A minibinder against BEACH domain-containing protein B

The starting design was a 65-residue, three-helix minibinder that lay against BEACH domain-containing protein B from Pentapetalae, mainly through its first and third helices. All structures and binding outcomes here were computed, not measured.

Target sequence, possibly a single domain: MVDPGLDKSSFEATVLVGTQLCSRRLLQQIIYCVGGVSVFFPLFTKSDLYEIEEAKQAGQALLTPITKERLTAEVIELIASVLDENLANQQQMLLLSGFPILGFLLQSVPPEQLNMDTLSALKHLFNVVANSGLSDMLVKDAISHIFLNPVVWVYSVYRVQRELYMFLIQQFDNDPRLLRSLCRLPR

Starting binder: NILERLIRILQFFSSELDEDEKRIVEELAERLESGDDSDDDPIDAIIAVHLLVEAARQRIRRRRR

A model of the two together, with the target as the first chain:
Amino acid sequence: MVDPGLDKSSFEATVLVGTQLCSRRLLQQIIYCVGGVSVFFPLFTKSDLYEIEEAKQAGQALLTPITKERLTAEVIELIASVLDENLANQQQMLLLSGFPILGFLLQSVPPEQLNMDTLSALKHLFNVVANSGLSDMLVKDAISHIFLNPVVWVYSVYRVQRELYMFLIQQFDNDPRLLRSLCRLPR
Amino acid sequence: NILERLIRILQFFSSELDEDEKRIVEELAERLESGDDSDDDPIDAIIAVHLLVEAARQRIRRRRR
Repeated sequence: MVDPGLDKSSFEATVLVGTQLCSRRLLQQIIYCVGGVSVFFPLFTKSDLYEIEEAKQAGQALLTPITKERLTAEVIELIASVLDENLANQQQMLLLSGFPILGFLLQSVPPEQLNMDTLSALKHLFNVVANSGLSDMLVKDAISHIFLNPVVWVYSVYRVQRELYMFLIQQFDNDPRLLRSLCRLPR
Repeated sequence: NILERLIRILQFFSSELDEDEKRIVEELAERLESGDDSDDDPIDAIIAVHLLVEAARQRIRRRRR
């Protein structure tokens, strides 16, 4: 009981397990504690400010830089990664009206940022919430406020709109209850 | 990897950061590229999230003008 070796070994095992648990989901937990994925919402570009919000990547960029046109896709992929396999952040997304707000923000991004990369990121986000324990509610919000929101997509190019509709048809074919749930709820 | 994406987004928004904060982002990127640091490092994760929140706050301040 007072053997320093046994105490040290038990302490190190406790710290290692706690560190590994924090390390596996550390960023997700930190983001949850600071307000969830909504802290990223100010990073989206407003269309009327697009020309003056030029990206200034300075210094030693050791990582592949993000182009201006890819910014929306990158922020959405960050959101998807934070939600992935993380019930707490998924619950925050639902309770804080995260998808309605995200849909509103996407209506205001420059059309150049509503491209194939952004659609791919949104499909990834959809799959993350579709595989969650809150999928019935989160998927409904994602479809109604983003994928089936024509104001978001009205200025996107034909290829993007075509791929969007092909994706939706696939989702409705895979889960027929999804269409029925959208028609029955006021939302 | 969430940390890698977060750092890339920070590099995009470097204009919202002061010179000391920019240097910290460069150090985070170097540590990630070295390959030996875990994306689970609690200090790097805390710093990266703090800087991103600061960048987001600066964007809000700019939009008020």

On binder helix 1, Ile9, Phe12 and Phe13 covered a hydrophobic surface including target Leu43, Ile66, Leu71 and Leu78, while binder Arg5 and Arg8 paired with target Glu74. Helix 2 rested on the target loop carrying Leu62 and Leu63. Helix 3 set Leu52 against target Phe40 and Leu43, and Ala56 against target Pro42. Each mutant was compared with its parent, the best design up to that point.

The first mutant, I2M with F12Y, outperformed the starting design in silico. Binder Met2 kept the isoleucine's contacts with target Leu27 and Ser81 and also reached Arg24, Leu78 and Val82. Binder Tyr12 stayed on target Ile66, Lys68 and Leu71 but left Ala55. Methionine's flexible reach may explain the gain, though neither mutation was tested alone. Both were carried forward.

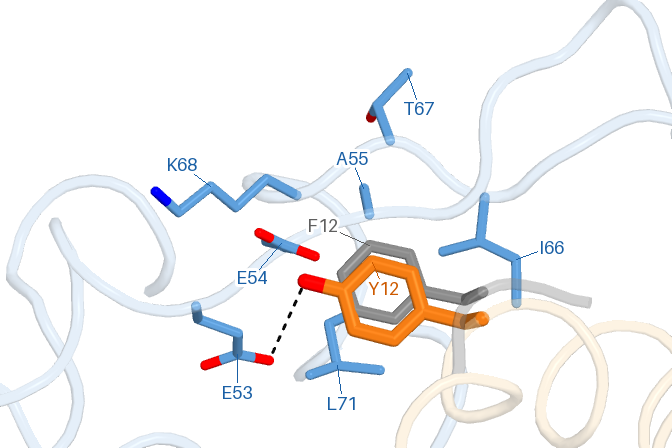
F12Y beside target Ile66, Lys68 and Leu71, with the old side chain gray, the new one orange and target residues blue. In every panel, a dashed line is a polar contact in that particular model; a bond that most other predictions lack is treated as absent in the text.

A29L, E33I and L52F together were predicted to weaken binding. Binder Phe52 added target Val39 and Leu78 to the leucine's partners. Binder Leu29 only grazed target Leu63, where alanine had sat snugly, and binder Ile33 kept that contact. The ring may have been too bulky despite touching more, and the parent stayed.

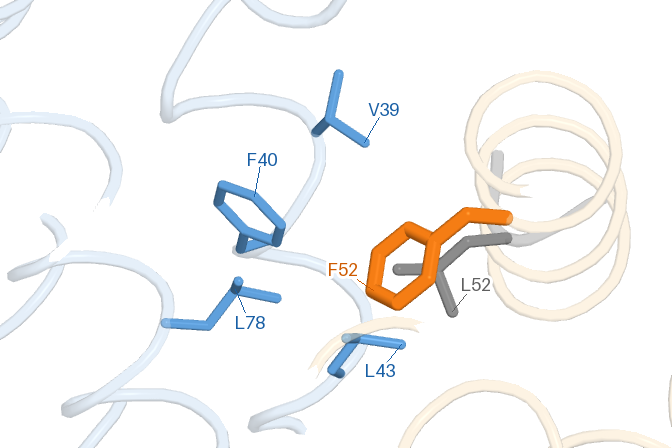
L52F among target Val39, Phe40, Leu43 and Leu78.

Q11E with R63H left predicted binding about the same and was not kept. Binder position 11 remained peripheral. At 63, histidine gave up a hydrogen bond to the backbone of target Phe44 and moved from Lys46 to Leu49. Relief of the repulsion between arginine and lysine may have offset that loss.

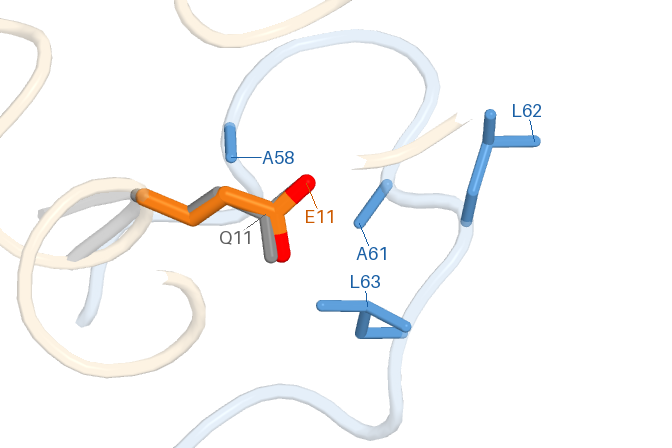
Q11E near target Ala61, Leu62 and Leu63.

The mutant carrying R8M and F13V underperformed the parent by a wide margin in silico. Binder Met8 still lay on target Leu63 and Ile66 but could not form the salt bridge to Glu74. Binder Val13 scarcely reached the target, whereas phenylalanine had covered its Leu43 and Leu71. Either loss could have mattered.

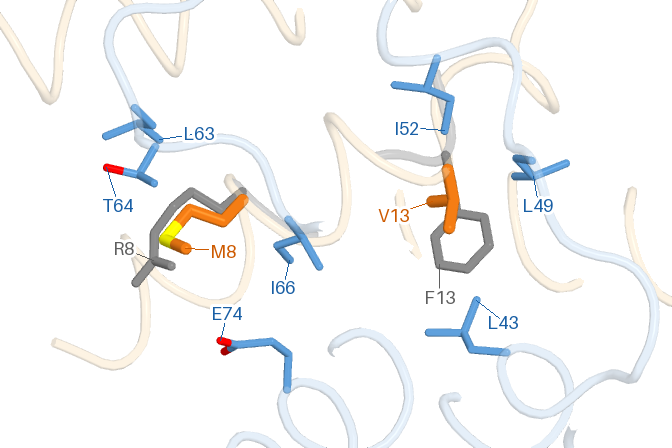
R8M and F13V with target Leu43, Leu63, Ile66 and Glu74.

Combining I9S, Q11F and F13K was predicted to weaken binding greatly. No reliable placement emerged, so the new contacts are unknown. Binder Ile9 had touched target Ile66, Glu74 and Leu78, and putting serine there and a charge in place of binder Phe13 probably spoiled the helix's hydrophobic face.

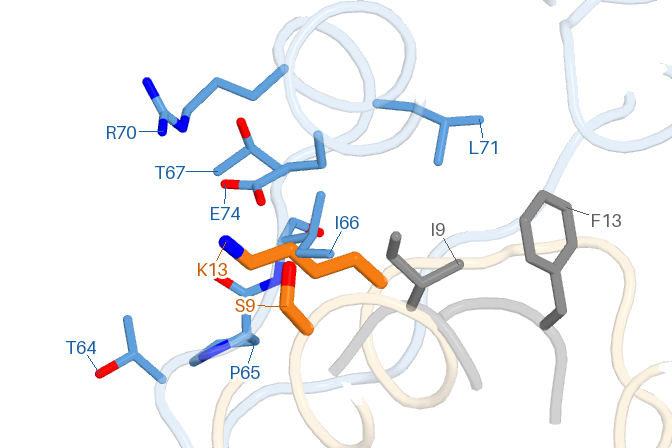
I9S and F13K laid onto the parent's pose, near target Ile66, Leu71 and Glu74.

L6I, I9V and L32Y were predicted to strengthen binding. Binder Leu6 had only brushed target Leu27, but isoleucine settled against both Leu27 and Leu78. Binder Val9 held target Ile66 and Leu78 while releasing Glu74, and binder Tyr32 largely withdrew from target Leu63. A better fit at position 6 is a plausible but unisolated cause. This mutant became the parent.

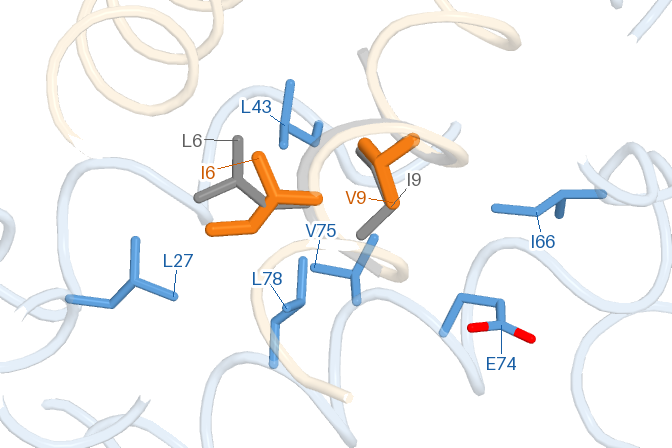
I9V and L6I with target Leu27, Ile66 and Leu78.

V9L with D40T matched the new parent in silico and was set aside. Binder Leu9 met target Ile66 and Leu78 just as valine had. In the binder loop, Asp40 had hardly met the target, and threonine gained a hydrogen bond to target Ser23 without evident benefit.

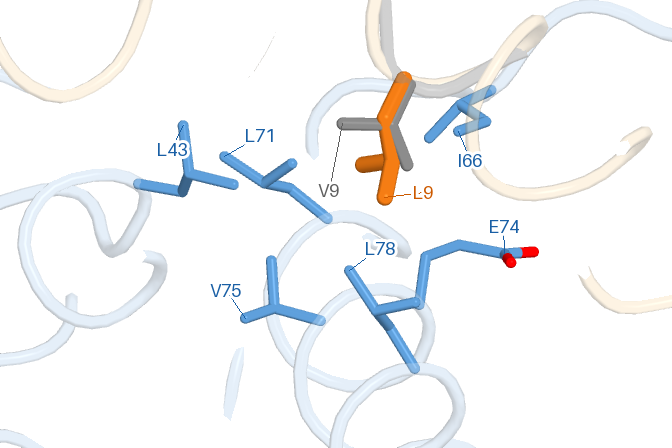
V9L facing target Ile66, Glu74 and Leu78.

K22R, D39A and I60L made no appreciable difference to predicted binding, so the parent stood. Binder positions 22 and 39 had no lasting target contact before or after. Binder Leu60 rested on target Pro42 as isoleucine had, a conservative hydrophobic exchange.

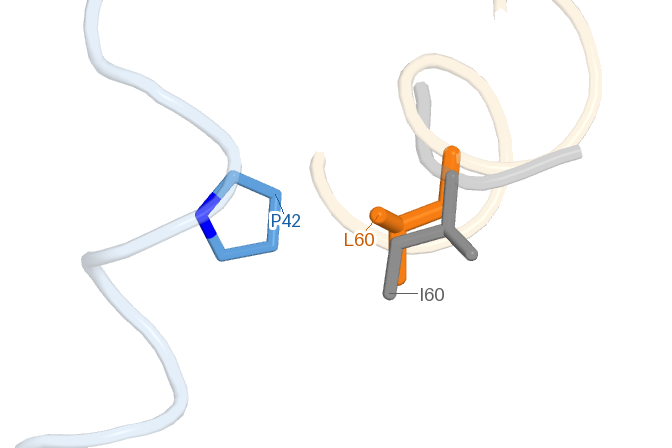
I60L beside target Pro42.

Paired with D36E, V9L performed about like the parent in silico and was not adopted. Binder position 36 stayed clear of the target, and Leu9 again preserved the contacts with target Ile66 and Leu78. That site seemed to accept more than one size of aliphatic side chain.

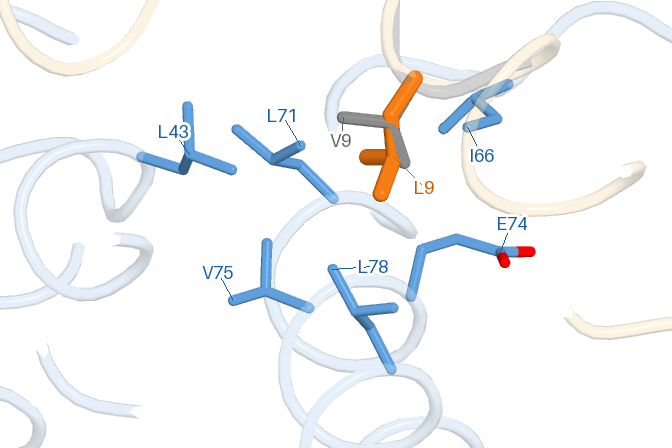
V9L among target Leu43, Ile66, Leu71 and Leu78.

With Q11R, D39A and I46S, predicted binding was essentially unchanged, and the parent remained. Binder Arg11 came to lie on target Lys56, binder Ala39 made no steady contact, and binder Ser46 nearly lost the isoleucine's hold on target Ile30. That hydrophobic contact was apparently dispensable or compensated.

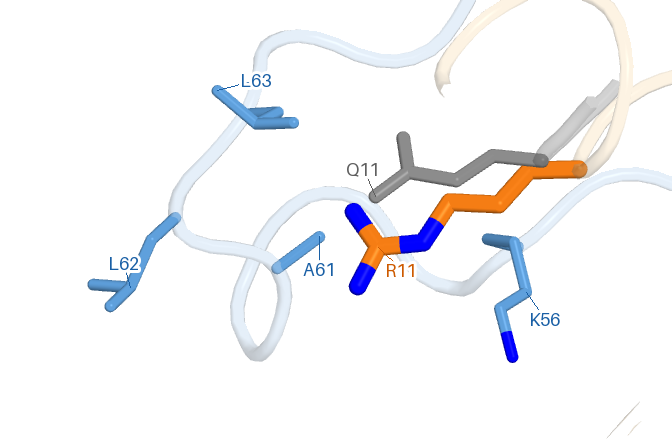
Q11R near target Lys56, Ala61, Leu62 and Leu63.

A56I with R62L underperformed severely in silico. Binder Ile56 spread from target Pro42 onto Val39 and Leu43, while binder Arg59 lost target Leu43 and binder Val9 lost target Ile66. Binder position 62 went from marginal contact to none. The likelier cause was the larger residue at 56 wedging apart closely fitted surfaces.

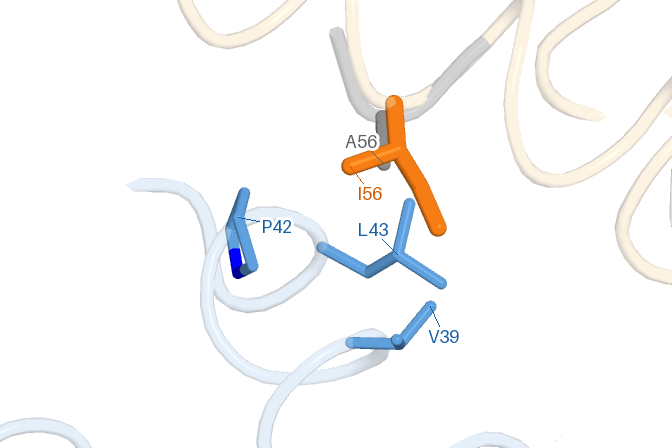
A56I against target Val39, Pro42 and Leu43.

E4L, E33W and L52Y were predicted to weaken binding sharply. Binder Glu4 had touched target Leu63 and binder Glu33 had skimmed the same loop, but neither replacement held a contact. Binder Tyr52 added target Val39 to Phe40 and Leu43, while helix 1 lost further contacts with target Leu63 and Ile66. Crowding at 52 would fit both aromatic substitutions, although both mutants also changed binder position 33.

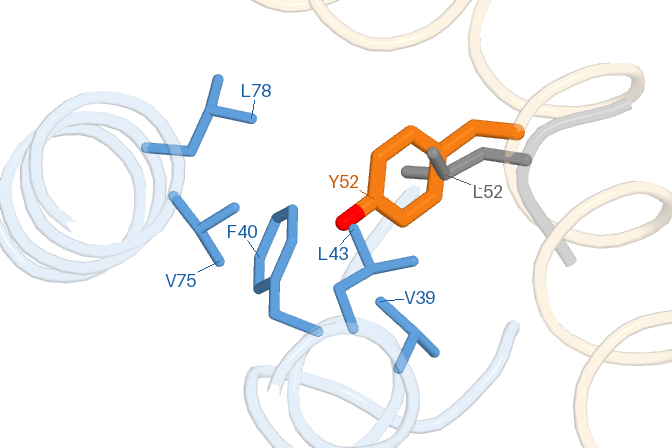
L52Y among target Val39, Phe40 and Leu43.

The Q11R and D40T mutant was level with the parent in silico and did not replace it. Binder Arg11, like glutamine, only skirted the target loop, while binder Thr40 leaned on target Ser23. Binder Arg8 regained its salt bridge to target Glu74, as in several other neutral mutants, suggesting that this pairing was not decisive.

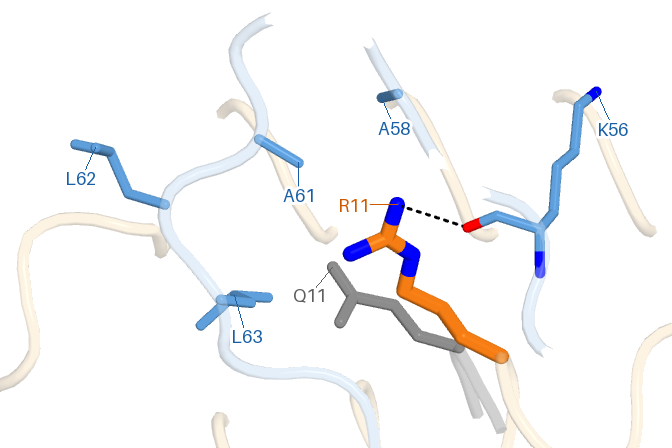
Q11R beside target Lys56, Ala61 and Leu63.

Q11Y, S15W and E26L left predicted binding much as it was and were not retained. Binder Tyr11 lay along target Leu62 through Pro65 and hydrogen-bonded to the Leu63 backbone. Binder Trp15 extended beyond serine's partner, target Lys56, to Glu53, Gln57 and Gln60, while binder Leu26 stayed marginal. Binder Ile7, Arg8 and Ala29 all came off target Leu63, however, so the new contacts may simply have replaced old ones.

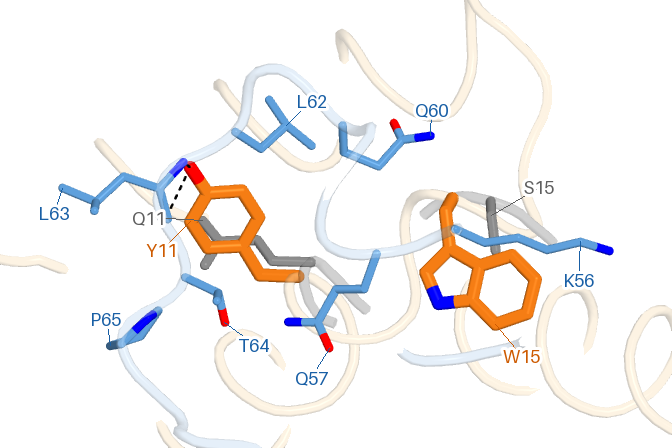
Q11Y and S15W with target Lys56, Gln57, Gln60 and Leu62 through Pro65.

M2Q, Q11I and R62F underperformed the parent in silico. Binder Gln2 hydrogen-bonded to target Ser81 but abandoned methionine's contacts with Arg24, Leu27 and Val82. Binder Ile11 gained target Leu63, and binder Phe62 found no stable partner. The polar bond was probably a poor trade for hydrophobic coverage, though the other mutations may have contributed.

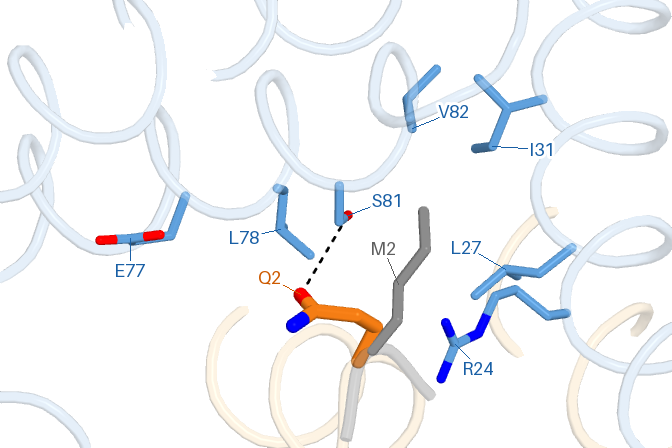
M2Q with target Arg24, Leu27, Ser81 and Val82.

Y12V, A56L and I60Y were predicted to weaken binding substantially. Binder Val12 kept target Ile66 and found Ile52, but lost the ring's contacts with Ala55, Lys68 and Leu71. Binder Leu56 shifted from target Pro42 to Leu43, and binder Tyr60 also left that proline. Both main helices seemed less well seated.

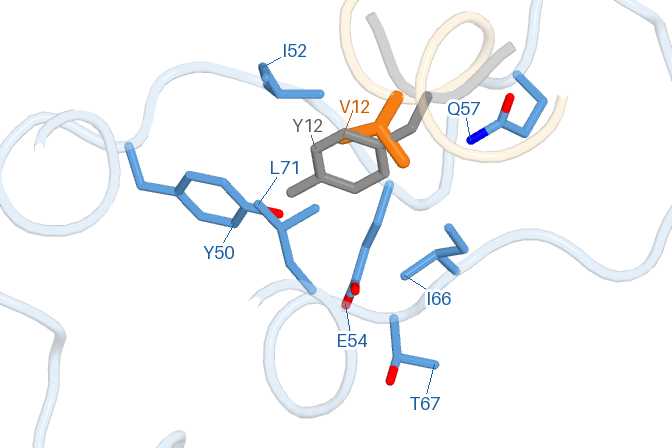
Y12V near target Ile52, Ile66 and Leu71.

I6E, A56F and I60V underperformed drastically in silico. The complex could not be modelled with any certainty, leaving only the parent's contacts as a guide. Binder Glu6 would bring a charge against target Leu27 and Leu78, and binder Phe56 would probably crowd target Pro42, which binder Ile60 had also touched.

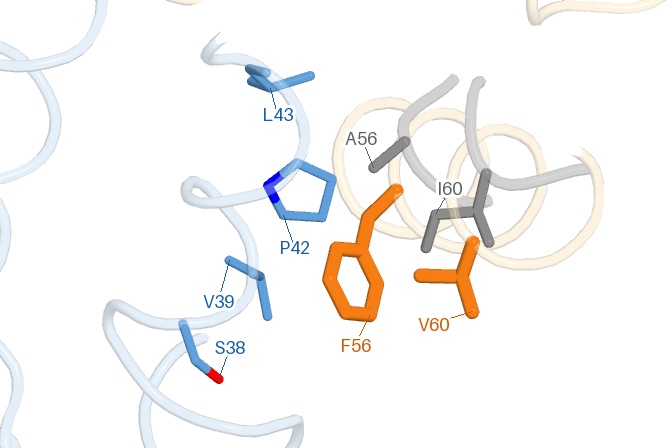
A56F and I60V with target Val39, Pro42 and Leu43.

The best design overall carried I2M, L6I, I9V, F12Y and L32Y. It far outperformed the start in silico, with a confidently predicted interface.

Final binder: NMLERIIRVLQYFSSELDEDEKRIVEELAERYESGDDSDDDPIDAIIAVHLLVEAARQRIRRRRR

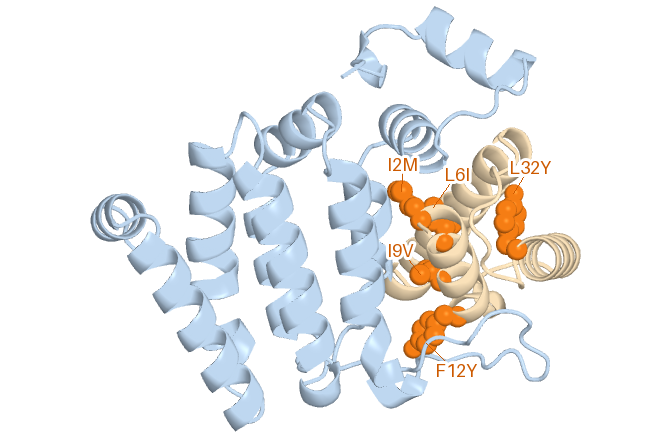
The final complex, with the target pale blue, the binder pale orange and side chains that differ from the start as orange spheres.

Taken together, the predictions favored a hydrophobic face on binder helix 1: methionine at 2 and branched aliphatic residues at 6 and 9 over target Leu27, Ile66, Leu78 and Val82, then aromatic rings at 12 and 13 around target Leu71. On helix 3 they favored leucine at 52 against target Phe40 and Leu43, alanine at 56, and isoleucine or leucine at 60 over target Pro42. Binder Arg5 and Arg59 supplied salt bridges to target Glu74 and Glu53, though neither was varied. Extra contacts from binder positions 11, 15 and 40 brought no evident gain. Because mutations always came in groups, these assignments are inferences, but the predictions argued against polar residues at 2, 6, 9 and 13, loss of either ring, aromatics at 52 and bulk at 56.